Interviewer: A tyrosine on one helix of our target, a bacterial transcriptional regulator, meets two helices of a 63-residue minibinder. The target sequence is: MGTPSARDKNCPPTATGTSVPYFPLESRHLQVRYALKESGNVNPDPFSRNCGSRKVIDRIGDRWSVLVVLTLADGEKRYGELAERIDGISQKMLTQTLRGLERDGIVTRTVHASVPPRVDYALTDLGRSLLDLVAGLEEWATRHLAEVEAAQARYDAR

The starting binder is: PYTKAELLDRFDAGFNLAEDEESVEEAYRLMARFIEENNGGDSREYRRMLRRMRDDYLDDYRN

The two are predicted to dock like this:
């Protein structure tokens, strides 16, 4: 068993001394972020591996997690249907992906009392909010596909 | 005979009901027998898949 992370999801601030830095007035947005940091409401830092916001960014960048979330967009699915609809996913990867998404609060399992038992996977409210972000990325990709392909063709012709 | 998706549904559901290592092993034995009884000559691949899923679920109970 690995050692639990010593870090909280809100990433402790990097304290440097005995006083809070004062930002100039023209840096008002920085002043607000710094004040939130001092109140114990730590600003997320996606460039730090141990920061909670970085872990969310890593989830969005994980193809299998994104595909599971997209597949669950129109309702609950069983394991076999997820395995079937996500081209190229192995059983190991699907099981690990579902466990990670459940651990992160993005997906939930529902056990139905039947013979044989049935387990459905669905998005949580948090998962639906991630779906909104991913759907936006998919829409962008669809809208700009021809432009991207043209750029790729020019690059590859070099 | 059962399809791959139907078997995977059963495997996943069976292991999800398990609450400890003993329950995971019991689920494995029951589902291994189910494969043998219902998918006969095609059972080697499905038994391998079942074994891998068992191992993945057993990892959930390690400290």
């Amino acid at each position: 068993m690995g050692t639990p992370s010593a870090r909280d999801k809100n990433c402790p601030p990097t304290a440097t001394g005995t006083s809070v830095p004062y930002f100039p007035l023209e840096s008002r947005h920085l002043q607000v972020r710094y004040a939130l940091k001092e109140s114990g409401n730590v600003n997320p830092d996606p460039f730090s591996r141990n920061c909670g916001s970085r872990k969310v960014i890593d989830r969005i960048g994980d193809r299998w997690s994104v595909l599971v979330v997209l597949t669950l967009a129109d309702g609950e699915k069983r394991y076999g249907e997820l395995a079937e609809r996500i081209d190229g996913i192995s059983q190991k990867m699907l099981t690990q992906t579902l466990r990670g998404l459940e651990r992160d609060g993005i997906v939930t399992r529902t056990v139905h009392a039947s013979v044989p038992p049935r387990v459905d996977y669905a998005l949580t409210d948090l998962g639906r909010s991630l779906l909104d972000l991913v759907a936006g990325l998919e829409e962008w990709a669809t809208r700009h596909l021809a432009e991207v392909e043209a750029a790729q063709a020019r690059y590859d012709a070099r | 005979p059962y399809t791959k998706a139907e078997l995977l549904d059963r495997f996943d559901a069976g292991f999800n009901l398990a609450e400890d290592e003993e329950s995971v092993e019991e689920a494995y034995r029951l589902m291994a027998r189910f494969i043998e009884e219902n998918n006969g000559g095609d059972s080697r691949e499905y038994r391998r898949m079942l074994r891998r899923m068992r191992d993945d679920y057993l990892d959930d109970y390690r400290n």

How do they fit together?

Designer: All the structures and outcomes we discuss are computed predictions, not laboratory measurements. That tyrosine is the target's Y79. The binder's first helix runs past it toward a target loop carrying P116 and P117, while its third helix lies against the target's Q91 and R99.

Interviewer: What happens with L8Y and R10V in the first helix? L8 rests against the target's Y79 and Q91, and R10 against its P116.

Designer: The modelled interaction gets much weaker, and the binder has no reliable placement. Tyrosine may be too bulky at position 8, but either substitution could be responsible.

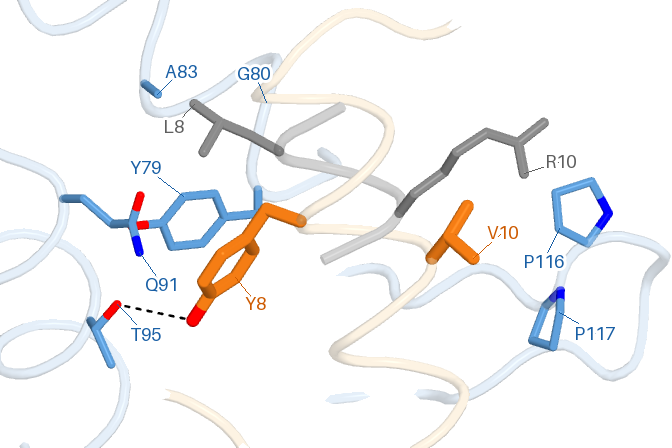
L8Y and R10V near target Y79, Q91 and P116, with old side chains gray, new ones orange and target residues blue. Dashes in these pictures mark polar contacts in a single prediction; the text goes by what most predictions agree on, which may be fewer bonds.

Interviewer: Further along that helix, L17 touches the target's V111 and P117. What about L17Y?

Designer: It weakens the modelled interaction. The tyrosine keeps target P117 but trades V111 for A113, which suggests that leucine fits this nonpolar patch more closely.

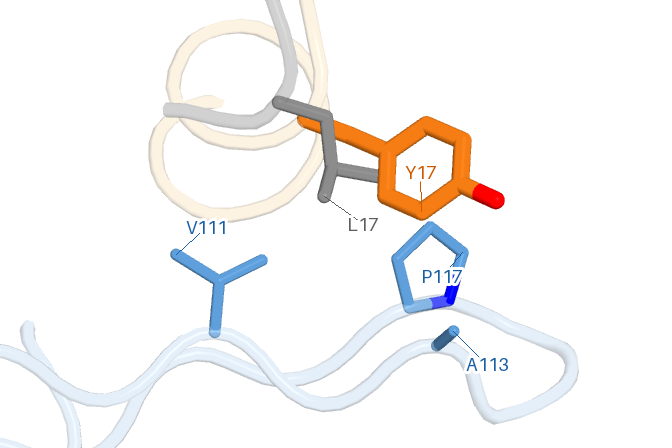
L17Y beside target V111, A113 and P117.

Interviewer: And L8V alone, where leucine meets the target's Y79 and Q91?

Designer: The predicted interaction is weaker, with no dependable pose. Valine is still hydrophobic but shorter, so reach probably matters here.

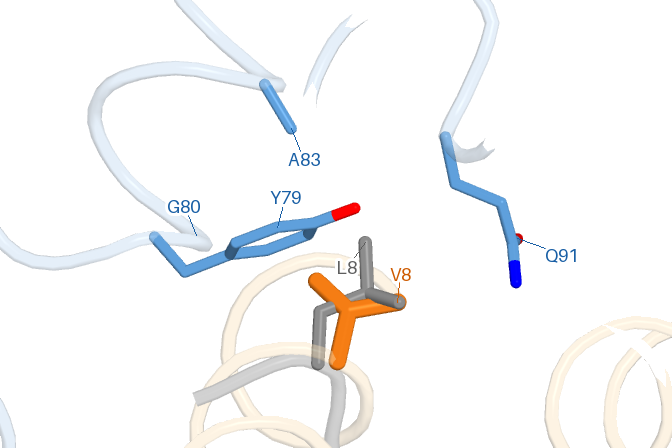
L8V with target Y79, G80, A83 and Q91.

Interviewer: A13, also in the first helix, lies against the target's P117 and R118. What does A13R do?

Designer: The modelled interaction becomes far weaker, and the binder's position is uncertain. A long, positive side chain probably crowds the loop and may be repelled by target R118.

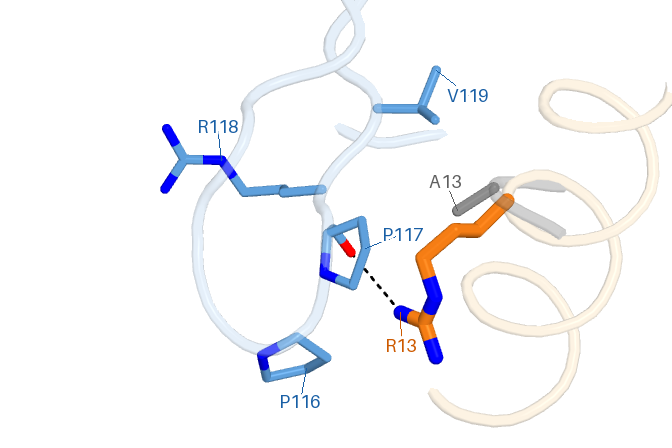
A13R beside target P116, P117, R118 and V119.

Interviewer: In the third helix, M53 touches target Y79 and Y57 touches target R99. How do M53L and Y57W fare?

Designer: Predicted strength stays about the same. Each new residue keeps its predecessor's partner, plausibly because one remains hydrophobic and the other aromatic. Neither is carried forward.

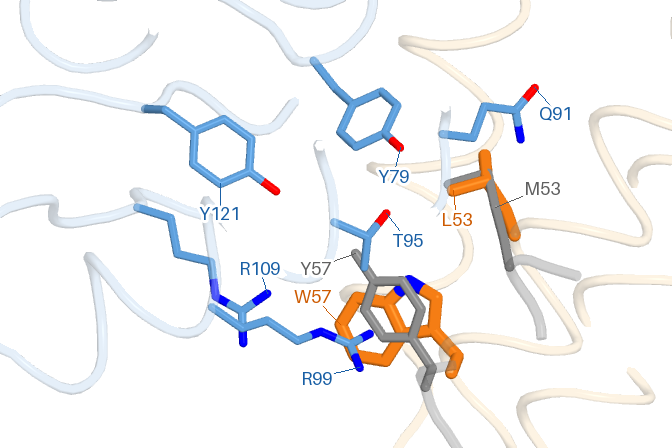
M53L and Y57W near target Y79, Q91 and R99.

Interviewer: What about A5H with D12V in the first helix? A5 touches target G80, while D12 sits against target Y79 and Y121 and hydrogen-bonds to the latter.

Designer: The modelled interaction is much weaker, and no clear pose emerges. Valine's side chain cannot make that hydrogen bond, and histidine may crowd the target's glycine, but the effects cannot be separated.

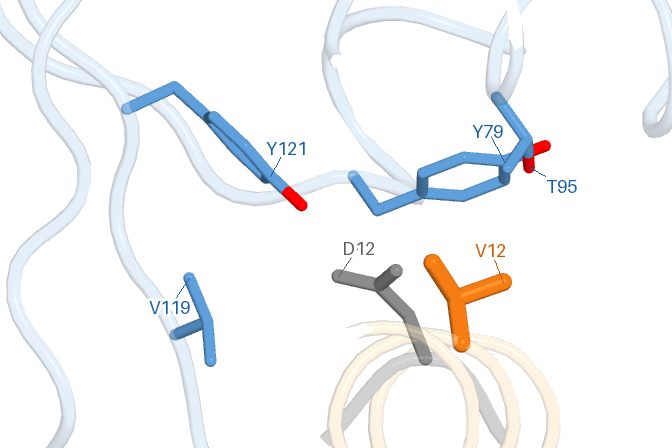
D12V among target Y79, T95, V119 and Y121.

Interviewer: Suppose L8R comes with D9A. L8 contacts target Y79 and Q91, and its neighbor D9 forms a salt bridge with target R78 and a hydrogen bond to the backbone of target G80.

Designer: That greatly weakens the modelled interaction and leaves the placement unresolved. Putting a charge at a hydrophobic contact and removing an acid's polar bonds could both contribute.

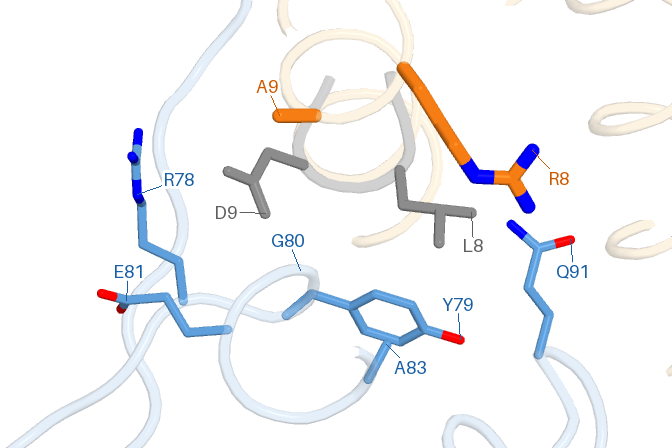
L8R and D9A near target R78, Y79, G80 and Q91.

Interviewer: And L8E with M49N? Both the leucine and the third helix's methionine touch target Q91, and the leucine also meets Y79.

Designer: The interaction is predicted to be weaker, without a trustworthy pose. Both substitutions replace hydrophobic side chains with polar ones, which may undermine the packing.

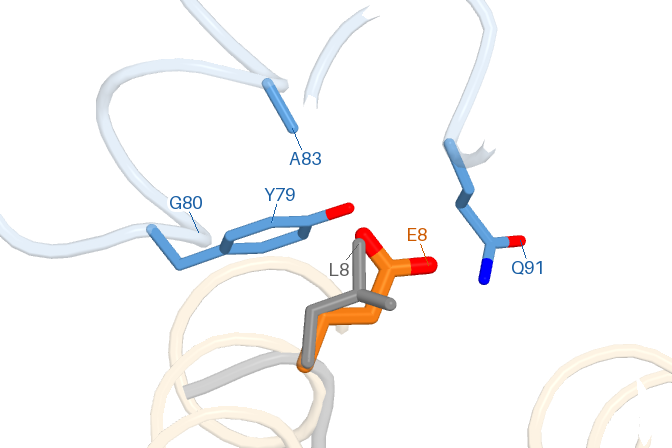
L8E laid onto the earlier design's pose, near target Y79 and Q91.

Interviewer: D60 in the third helix forms a salt bridge with target R99, while N63, at the binder's tail, has no consistent target contact. How do D60E and N63F fare?

Designer: The modelled interaction hardly changes. Glutamate keeps the salt bridge and also lies against target R99, so either acid seems to serve. The phenylalanine finds no lasting partner, and neither substitution is kept.

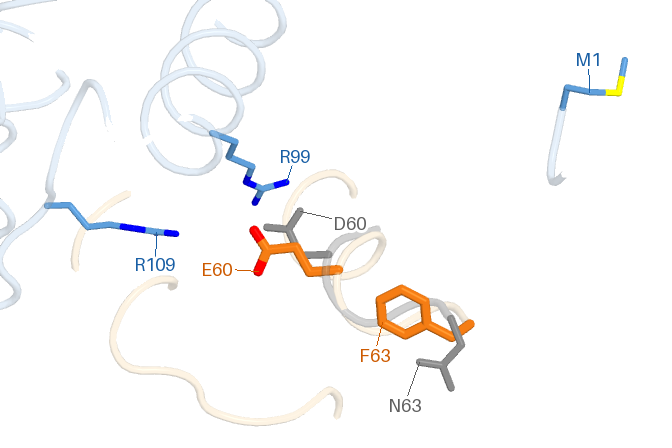
D60E and N63F with target M1, R99 and R109.

Interviewer: What about N63Q alone, at that same unengaged tail?

Designer: Predicted strength is much as before, probably because glutamine, like asparagine, makes no sustained contact with the target. The starting binder remains the best design so far.

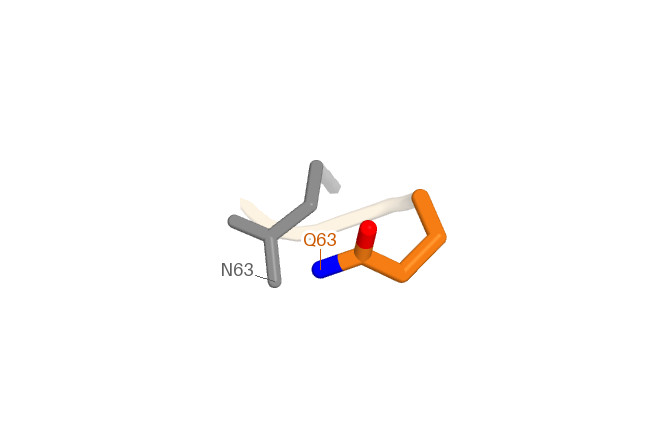
N63Q with the old binder laid onto the new pose and no target residue close enough to be drawn.

Interviewer: N16 in the first helix hydrogen-bonds to target R109 and Y121 and touches V119. Binder D60 still has its salt bridge with target R99. What follows from N16S and D60H?

Designer: The modelled interaction gets stronger, and both substitutions are kept. Serine retains the hydrogen bond to target R109, and histidine rests against R99 without a salt bridge. Binder M49 also loses its packing against target Q91. These contacts do not explain the gain, and neither substitution can be credited alone.

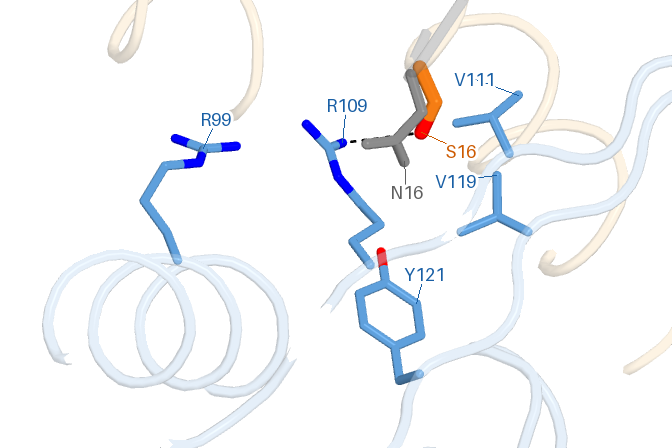
N16S near target R109, V111, V119 and Y121.

Interviewer: On that design, what about A5N and M49Y? A5 touches target G80, and M49 now has a backbone hydrogen bond with target Q91.

Designer: The modelled interaction weakens. Both contacts survive, while asparagine adds a hydrogen bond to target E84 and tyrosine leans on Q91. The cause is unclear, but added contacts evidently do not guarantee a better prediction.

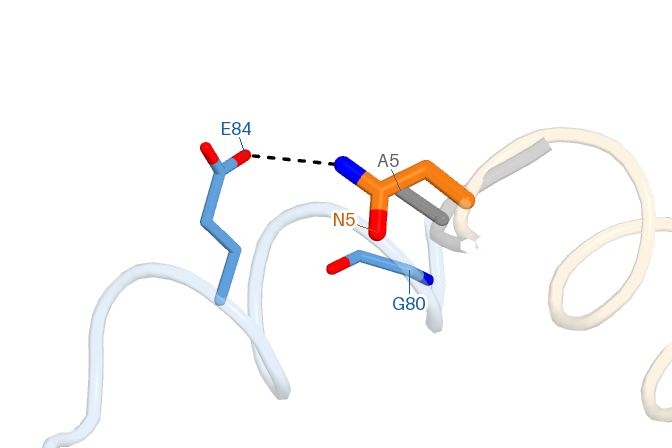
A5N beside target G80 and E84.

Interviewer: S16 hydrogen-bonds to target R109. What does S16D do?

Designer: It makes the modelled interaction far weaker, with no settled pose. An acid beside arginine looks attractive, but the target's nonpolar V111 and V119 are also close. Partly burying a charge there may cost more than pairing it returns.

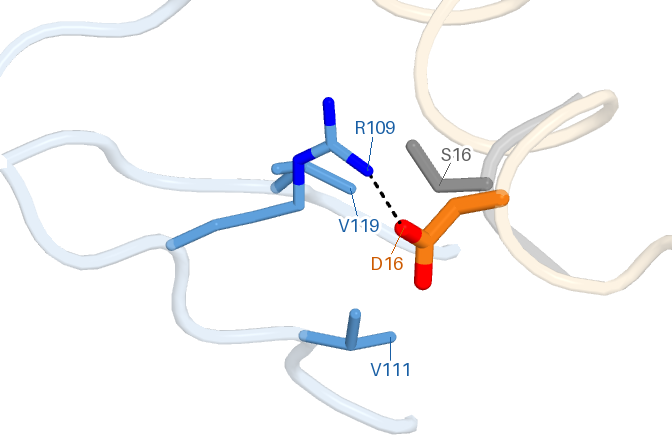
S16D with target R109, V111 and V119.

Interviewer: R52 in the third helix only grazes target Q91. How about R52Q?

Designer: The predicted interaction is essentially unchanged. Glutamine contacts target K92 instead, apparently an even trade, and the arginine stays.

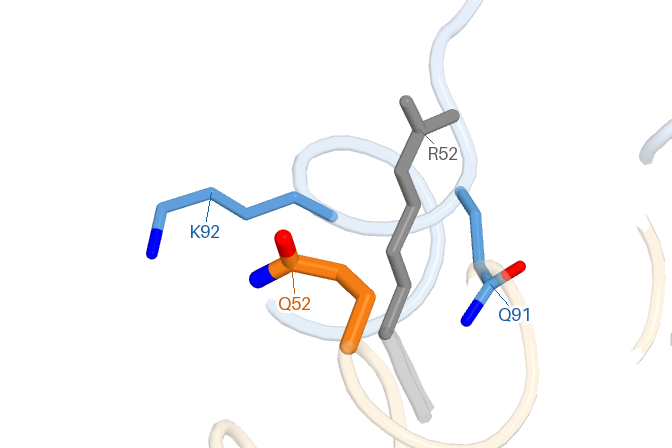
R52Q beside target Q91 and K92.

Interviewer: And R52L with M53L, changing that light contact along with the methionine against target Y79?

Designer: Again, modelled strength holds about level. L52 meets target Q91, L53 keeps Y79, and binder L8 gains contact with target G80. These positions seem tolerant of leucine, but neither substitution is kept.

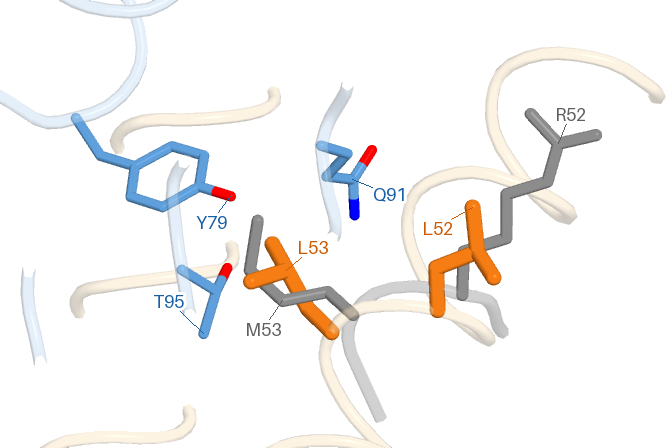
R52L and M53L near target Y79, Q91 and T95.

Interviewer: What about E45K and Y57E in the third helix? E45 has no lasting target contact, and Y57 now just brushes the target's R99, R109 and Y121.

Designer: The modelled interaction strengthens, making this the best design so far. E57 forms a salt bridge with target R99, while K45 finds no regular partner. The new charge pair is the likelier cause, although no variant isolates it.

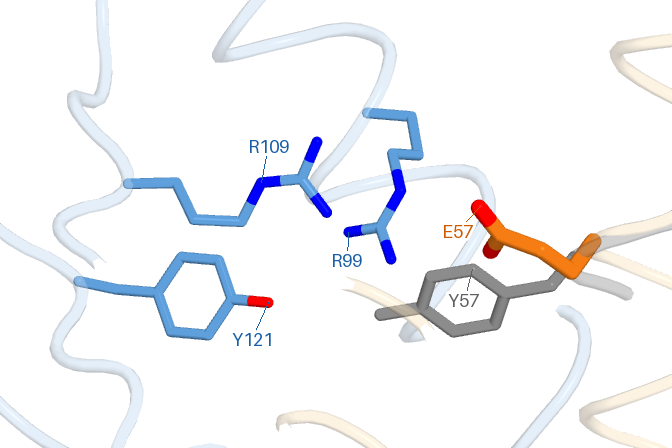
Y57E with target R99, R109 and Y121.

Interviewer: In the same helix, D56 lies against target K92. What happens with D56A?

Designer: A stronger interaction is predicted, so the alanine is carried forward. It nestles against the target's K92, T95 and Q96. Elsewhere, binder S16 gains packing against target R109, and binder A13 loses contact with target R118. A small, helix-favoring side chain probably lets the helices fit together without burying an acid.

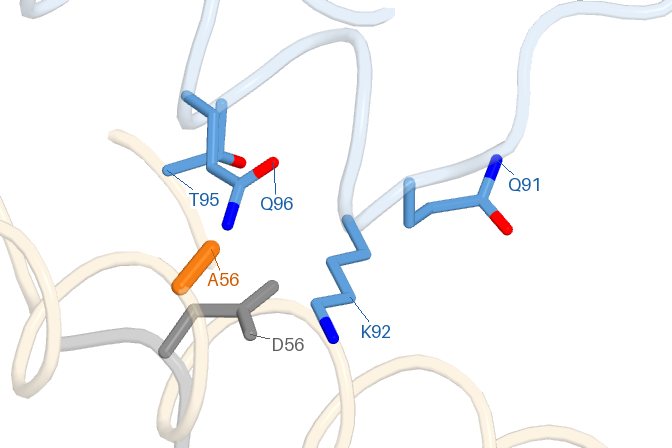
D56A beside target Q91, K92, T95 and Q96.

Interviewer: D12 still touches target Y79 and hydrogen-bonds to Y121, and now also has a salt bridge with R99. What does D12Y do?

Designer: The modelled interaction gets much weaker. Tyrosine keeps the contacts with target Y79 and Y121, hydrogen bond included, and reaches T95 and V119, but the salt bridge disappears. Other contacts shift too, with binder M53 leaving target Y79 and binder A56 leaving target K92. The lost charge and the added bulk may both matter.

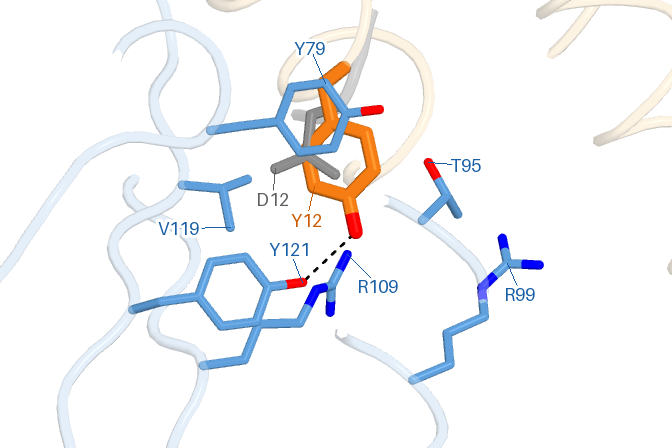
D12Y among target Y79, T95, R99, V119 and Y121.

Interviewer: And L8H with E57Q? The leucine sits against target Y79 and Q91, and the glutamate pairs with target R99.

Designer: The predicted interaction is far weaker, and the binder cannot be placed with confidence. A more polar ring at position 8 and the loss of charge at 57 are both plausible causes.

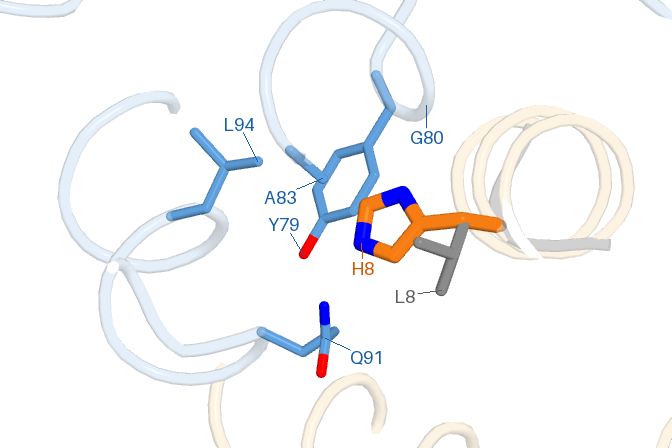
L8H laid onto the earlier design's pose, near target Y79, Q91 and L94.

Interviewer: Which design is best overall?

Designer: The one carrying N16S, E45K, D56A, Y57E and D60H. Its modelled interaction is far stronger than the starting binder's, and its interface is predicted with confidence. Its sequence is: PYTKAELLDRFDAGFSLAEDEESVEEAYRLMARFIEENNGGDSRKYRRMLRRMRDAELDHYRN

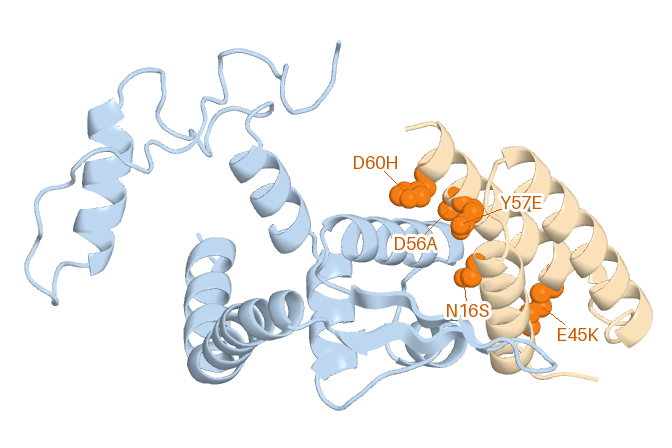
The whole final complex, with the target pale blue, the binder pale orange and the side chains that differ from the start as orange spheres.

Interviewer: So what does this target want from a binder?

Designer: On the binder's first helix, the predictions favor leucine at 8 against target Y79 and Q91, and at 17 against target V111 and P117. They favor aspartate at 12, bonded to target Y121 and R99. The best design also has aspartate at 9 near target R78, alanines at 5 and 13, and a small, neutral hydrogen-bonding residue at 16 for target R109.

On the third helix, they favor a hydrophobic residue at 53 beside target Y79, alanine at 56 against the target's helix, and glutamate at 57 with histidine at 60 around target R99, though those last two each arrive with another substitution. Binder positions 52 and 63 appear tolerant.

The clearest things to avoid are valine at 8, tyrosine at 12 or 17, arginine at 13 and aspartate at 16, since each alone weakens the modelled interaction. Every variant that replaces L8 is predicted to be weaker, which argues for keeping that leucine.